User: A lone histidine sits among the leucines and phenylalanines at the binding site of my target, a DUF3427 domain-containing protein from the Bacteroidota/Chlorobiota group.

Target: MAENKELNTELLFIDLIKSEQNFSPTTMYNDYAIREDLFHWQSQNAARPDTGKGLSYIRHQEDGKHILLFIREQKKDEFGNTMGYVFIGEGNFQKSTGSKPMNIQWALAEPLPHYLWNASAKLALG

Starting minibinder: DEEEAYEEWRENFEELIDLFEDGEITLSELARAIARLVSDFSEEFGGDVDEMSDAFEYALKNR

In silico complex, binder last:
């Protein structure tokens, strides 16, 4: 059997801390690890599950679409230096809820690096 | 020069995609190289997540 894959790839860049996007301190973070191998991600505000990009997230395996997840703790470290992204693996769609935006759970083939998992847990404790 | 740096970044990204499409590198190798490229881009251009996402999407559509 010949394997025939089209390049169909979307890159998700995720900051665990959203300080630049949420200048007011009233907003909690929207992206976090549920488990070491299950990551919660909130989509763009326009995404909905029945069409467009939102549907493509749900159907990505059927469509041969690769979802690549890149995470950093935050945009700037405590010294003002821009932090880099780490590739944490392909996301495999597990579940979505809501619309505009959608809340999606991505399964990871390998667990999050422990320093990112610790960062996510640390943010949850405040 | 920001415009020159942006073109260099774009060329590097397109080269990585070509290598992947030709079977020269695996998806994991591509993704790790992209993470480094994105990190360099973020450092040069202030780390705007939405701008980086738009730039990558544009580059993919216009290959």
């Amino acid at each position: 059997m010949a394997e025939n894959k089209e390049l169909n790839t979307e890159l998700l860049f995720i900051d665990l801390i959203k300080s630049e996007q949420n200048f007011s301190p009233t907003t909690m973070y929207n992206d976090y690890a549920i488990r070491e191998d299950l990551f919660h991600w909130q989509s763009q505000n326009a995404a909905r599950p029945d069409t467009g990009k939102g549907l493509s997230y749900i159907r990505h395996q059927e469509d041969g679409k690769h979802i690549l997840l890149f995470i950093r703790e935050q945009k700037k470290d405590e010294f003002g230096n821009t932090m880099g992204y780490v590739f944490i693996g392909e996301g495999n769609f597990q579940k979505s809820t809501g619309s505009k935006p959608m809340n999606i759970q991505w399964a990871l083939a390998e667990p999050l690096p422990h320093y990112l998992w610790n960062a996510s847990a640390k943010l949850a404790l405040g | 020069d920001e415009e020159e740096a942006y073109e260099e970044w774009r060329e590097n990204f397109e080269e990585l995609i070509d290598l992947f499409e030709d079977g020269e590198i695996t998806l994991s190798e591509l993704a790790r190289a992209i993470a480094r490229l994105v990190s360099d881009f973020s450092e040069e251009f202030g780390g705007d997540v939405d701008e980086m996402s738009d730039a990558f999407e544009y580059a993919l559509k216009n290959r």

Reply: That is the target's His66, on a strand. The structures and binding changes here are all computed, with nothing measured in a lab. Each trial edits the binder's best version so far, the parent sequence.

User: Do F20M and A35Y together compromise binding?

Reply: Yes, predicted binding falls sharply. In the parent sequence, Phe20 in helix 1 rests on target Leu7, and Ala35 in helix 2 on target Phe70. The variant has no reliable placement. Tyrosine may be too bulky, but either edit could be responsible.

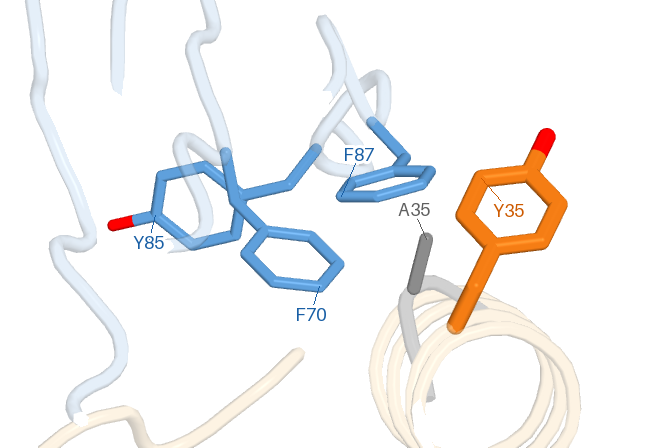
A35Y near target Phe70, Tyr85 and Phe87, with the old side chain gray, the new one orange and target residues blue. Only one of the repeated predictions is pictured each time, with dashes for its possible hydrogen bonds; the text counts only contacts that most of the models share.

User: How does L27V stack up against the parent sequence?

Reply: Behind it, in the prediction. Leu27 in helix 2 lies against target His66 and Glu90. Shorter valine may not reach them, though its position is uncertain.

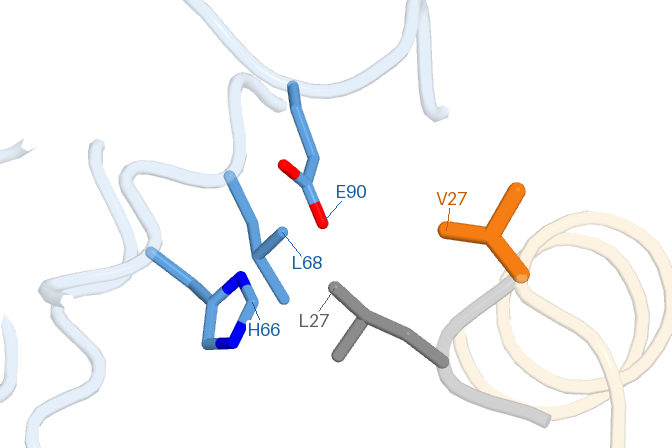
L27V beside target His66, Leu68 and Glu90.

User: Is L27V with E57W a help, a hindrance or neither?

Reply: A predicted hindrance, with no dependable docking. Tryptophan removes helix 3's salt bridge to target Lys53, but L27V alone already sets the design back.

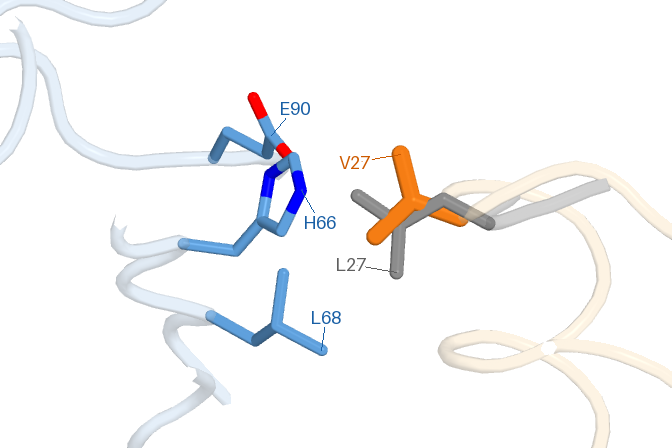
L27V with target His66, Leu68 and Glu90.

User: Say whether D22N with L60Q raises binding.

Reply: It does in the model, and both edits are kept. Position 22 in helix 1 makes no steady contact either way. In helix 3, Leu60 only grazed target Thr9, whereas Gln60 meets target Asn4. An amide plausibly suits this polar stretch, though neither edit is tested alone.

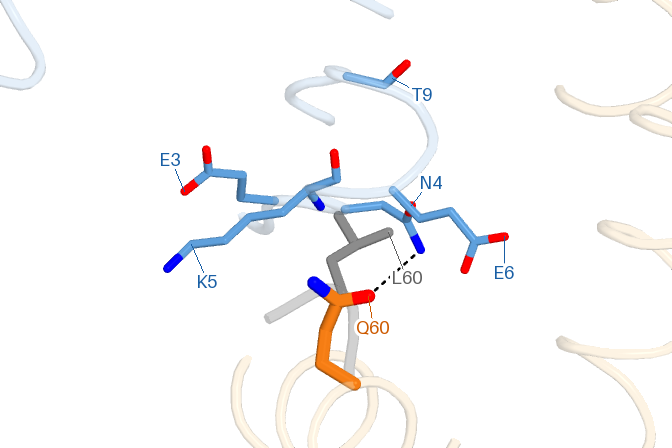
L60Q near target Asn4, Lys5 and Thr9.

User: Are F13R and E21K likely to make the binder stickier?

Reply: No, likely far less sticky. In helix 1, binder Phe13 brushed target Asn4, and Glu21 sat near the like-charged target Glu6. Neither replacement holds a contact, and the binder shifts, losing hydrophobic packing on target Leu7, Leu11 and Phe70.

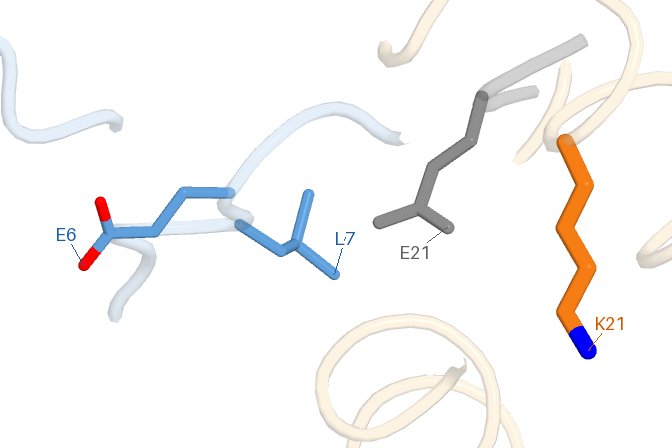
E21K near target Glu6 and Leu7.

User: Do L30R and G47N compromise binding?

Reply: No, predicted binding matches the parent sequence, which stays. Leu30 in helix 2 skimmed target Leu7; arginine hydrogen-bonds to that residue's backbone and to target His66. In the loop, Asn47 trades glycine's backbone bond with target Arg72 for one to target Thr82. The binder moves, and lost packing on target Phe70 and Phe87 may offset the gains.

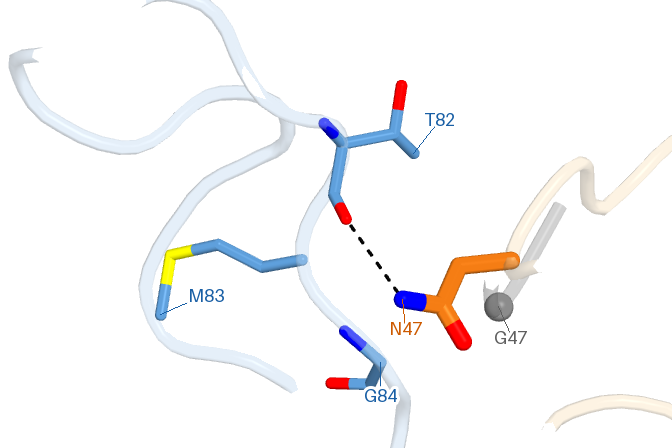
G47N near target Thr82, Met83 and Gly84, with the old binder laid onto the new pose.

User: How does S39R with G47S stack up?

Reply: Far behind on predicted binding, without a settled pose. Ser39 in helix 2 started out against target Gly84, bonded to the backbone of target Tyr85, so arginine may not fit. Replacing Gly47 could also disturb its bond to target Arg72.

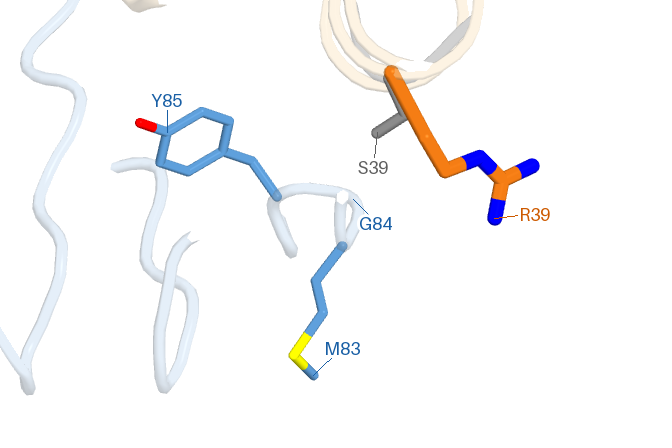
S39R near target Met83, Gly84 and Tyr85.

User: What is your verdict on R63Y?

Reply: A large predicted hindrance. The binder's last residue, Arg63, forms a salt bridge with target Glu6. Neutral tyrosine cannot, which may explain why no clear binding mode emerges.

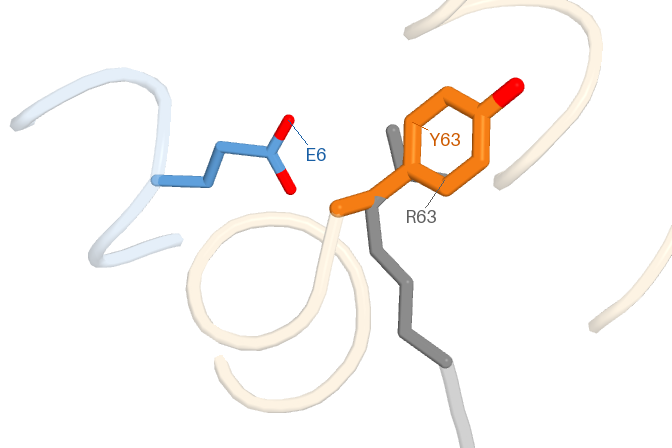
R63Y near target Glu6, with the variant laid onto the earlier design's pose.

User: Say whether E21F with A35V raises binding.

Reply: It doesn't; computed binding drops steeply and the placement is unreliable. Phenylalanine removes a like charge near target Glu6, but branched valine may crowd target Phe70 where alanine fitted. Their effects cannot be separated.

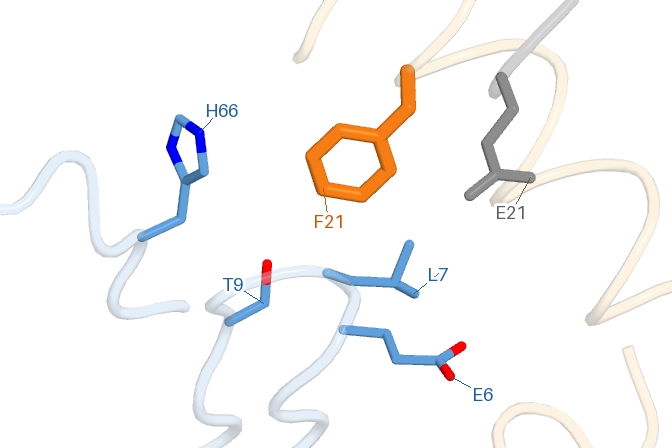
E21F near target Glu6, Leu7, Thr9 and His66.

User: Is A35G with F56K likely to be stickier?

Reply: No, likely much less sticky, with no convincing pose. Glycine removes the methyl against target Phe70 and can loosen a helix. Lysine puts a charge where Phe56, in helix 3, covered hydrophobic target Ala2, Leu11 and Phe13.

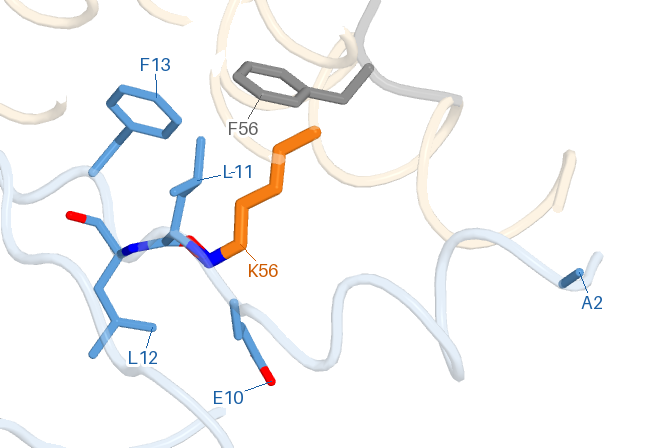
F56K near target Ala2, Leu11 and Phe13.

User: Do L30D and E43D compromise binding?

Reply: Yes, severely in the prediction, and the docking is uncertain. Leu30 and Glu43 only brushed target Leu7 and Thr82, respectively, so lost contacts explain little. Aspartate favors helices poorly, and two might destabilize helix 2.

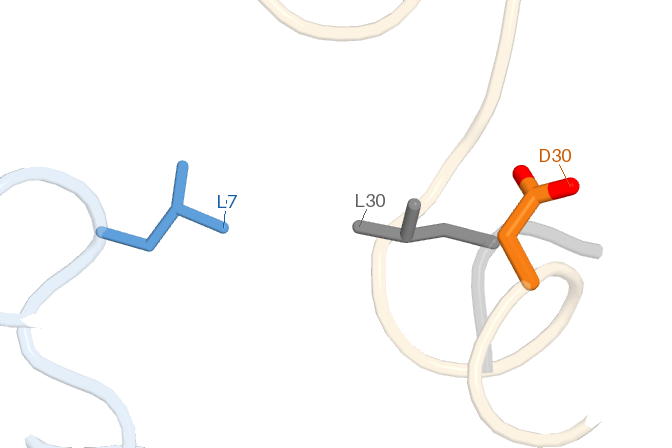
L30D near target Leu7, with the variant laid onto the earlier design's pose.

User: How does S28R with G47A compare?

Reply: Roughly level in the model, so neither is kept. Like serine before it, Arg28 in helix 2 only grazes the target. Ala47 loses the bond to target Arg72, but the binder shifts and Val49 settles on target Phe13 and Tyr85, perhaps compensating.

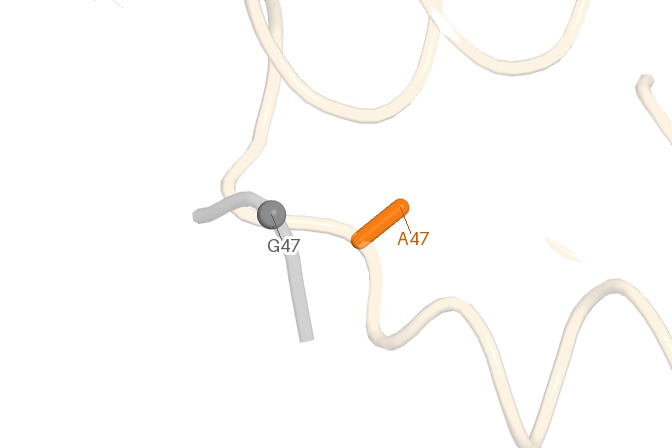
G47A with the old binder laid onto the new pose and no target residue close enough to draw.

User: Is F56S a help, a hindrance or neither?

Reply: A major predicted hindrance, leaving no trustworthy pose. Small, polar serine cannot cover target Ala2, Leu11 and Phe13 as the ring did. This lone edit suggests that position 56 needs hydrophobic bulk.

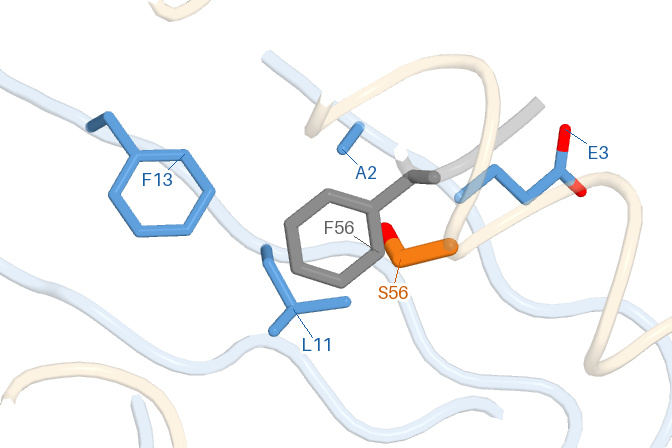
F56S near target Ala2, Leu11 and Phe13, with the variant laid onto the earlier design's pose.

User: Say whether S42Y with Q60F raises binding.

Reply: It doesn't; predicted binding is far lower, with no firm placement. Ser42 in helix 2 lightly touched target Arg72, Thr82 and Met83, while Gln60 lay against target Asn4. Either large ring could crowd its neighbors.

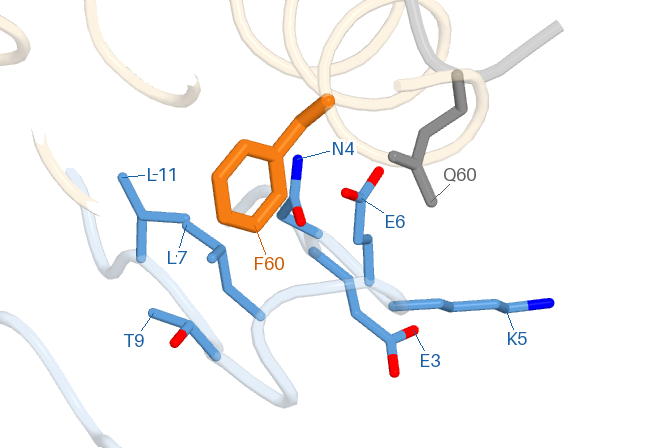
Q60F near target Asn4, Lys5 and Glu6, with the variant laid onto the earlier design's pose.

User: Is E21K alone likely to make the binder stickier?

Reply: Yes, likely stickier, and it joins the parent sequence. Lysine turns the repulsion from target Glu6 into a salt bridge. This points to F13R as the problem in the earlier pair, perhaps because binder Phe13 supports the fold.

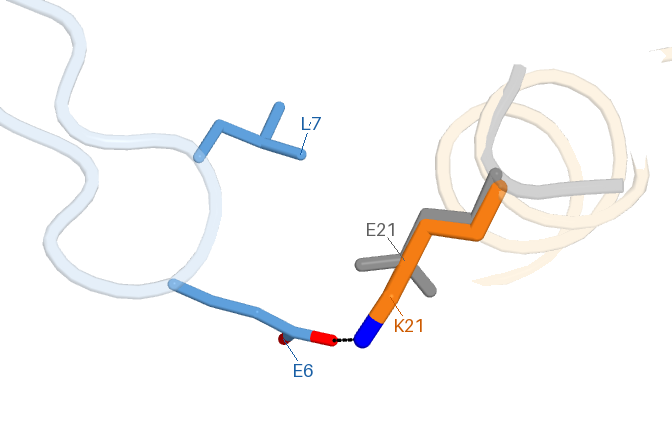
E21K beside target Glu6 and Leu7.

User: Does G46T compromise binding?

Reply: No, predicted binding is about equal, and it is not carried forward. Gly46 skimmed target Lys75, Lys76 and Thr82. Threonine's backbone bonds to target Lys75, but this loop contact seems to add little.

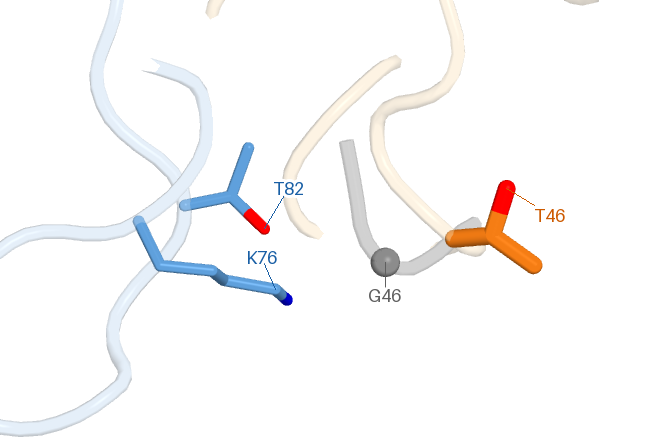
G46T near target Lys76 and Thr82.

User: How does F20Q stack up?

Reply: Behind, as modelled. Phe20 rested on target Leu7, which polar glutamine hardly reaches. Binder Leu27 and Arg63 also lose packing, so the ring may steady nearby contacts.

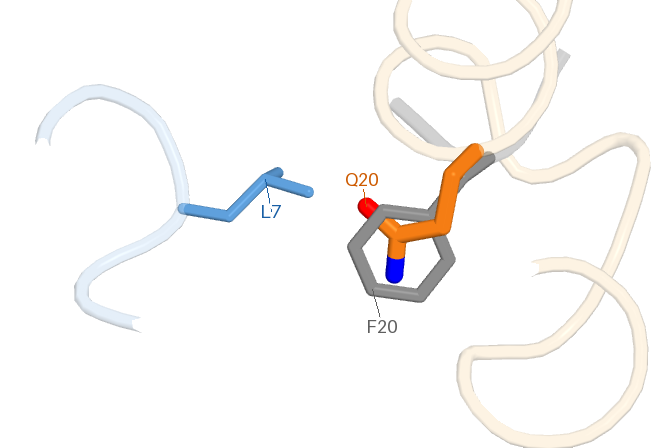
F20Q beside target Leu7.

User: What is your verdict on L27F with V49P?

Reply: A predicted help, and both are kept. Phe27 retains leucine's contacts with target His66 and Glu90 and adds target Leu68. Early in helix 3, where proline is often tolerated, Pro49 sits on target Phe13, which valine only brushed. Either could drive the gain. Meanwhile, binder Lys21 swaps its salt bridge for a bond to the backbone of target Glu6.

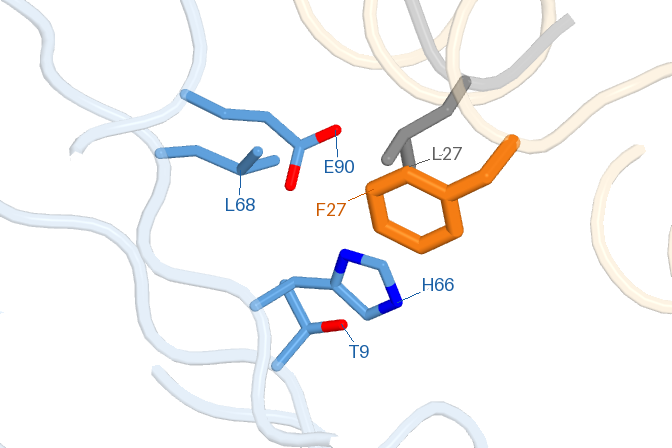
L27F near target His66, Leu68 and Glu90.

User: Say whether S28H with A31G raises binding.

Reply: It doesn't; it lowers predicted binding. His28 reaches target Phe87, where serine had no steady contact. But Gly31 gives up alanine's packing on target Leu68 and Phe87, and that missing methyl may outweigh the addition.

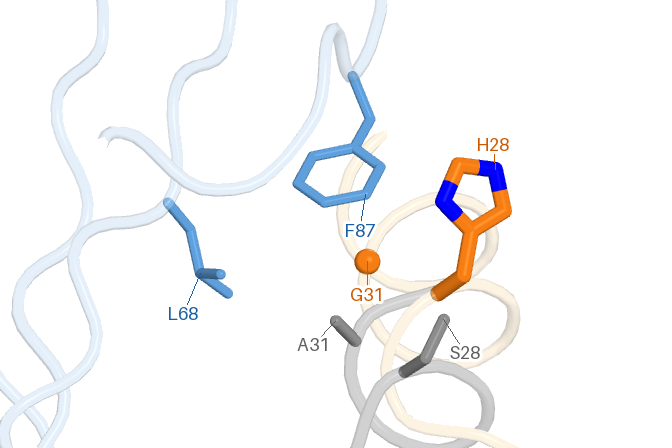
S28H and A31G near target Leu68 and Phe87.

User: Which design comes out best, and what does this target want?

Reply: The one carrying E21K, D22N, L27F, V49P and L60Q. Its predicted binding is far better than the start's, with a confidently modelled interface.

Final binder: DEEEAYEEWRENFEELIDLFKNGEITFSELARAIARLVSDFSEEFGGDPDEMSDAFEYAQKNR

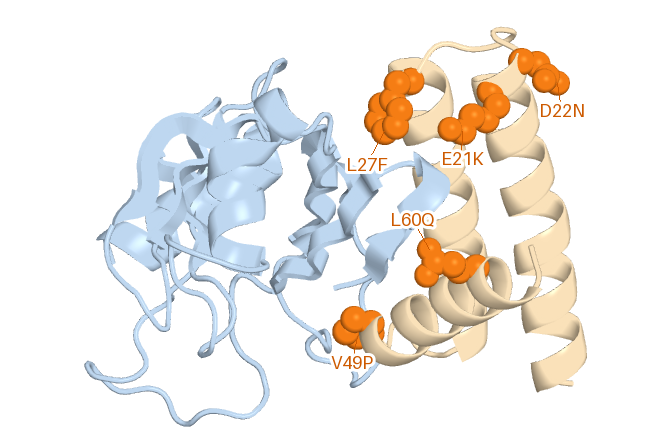
The final complex, with the target pale blue, the binder pale orange and the changed side chains as orange spheres.

Reply: The predictions favor broad hydrophobic cover: binder Phe56 on target Ala2 and Leu11, and binder Phe13 and Phe20 on target Leu7. Edits tested only in pairs also suggest phenylalanine at 27 against target His66 and Leu68, proline at 49 on target Phe13, and alanines at 31 and 35 against target Leu68, Phe70 and Phe87.

At the polar edge, they favor positive Lys21 and Arg63 near target Glu6, and tentatively Gln60 along target Lys5. Loop positions 46 and 47 appear more forgiving.

They argue against polar replacements for the binder's contacting phenylalanines, valine at 27 and losing the charge at 63. Less certainly, avoid glycine at 31 or 35, extra bulk at 35 and added aspartates in helix 2.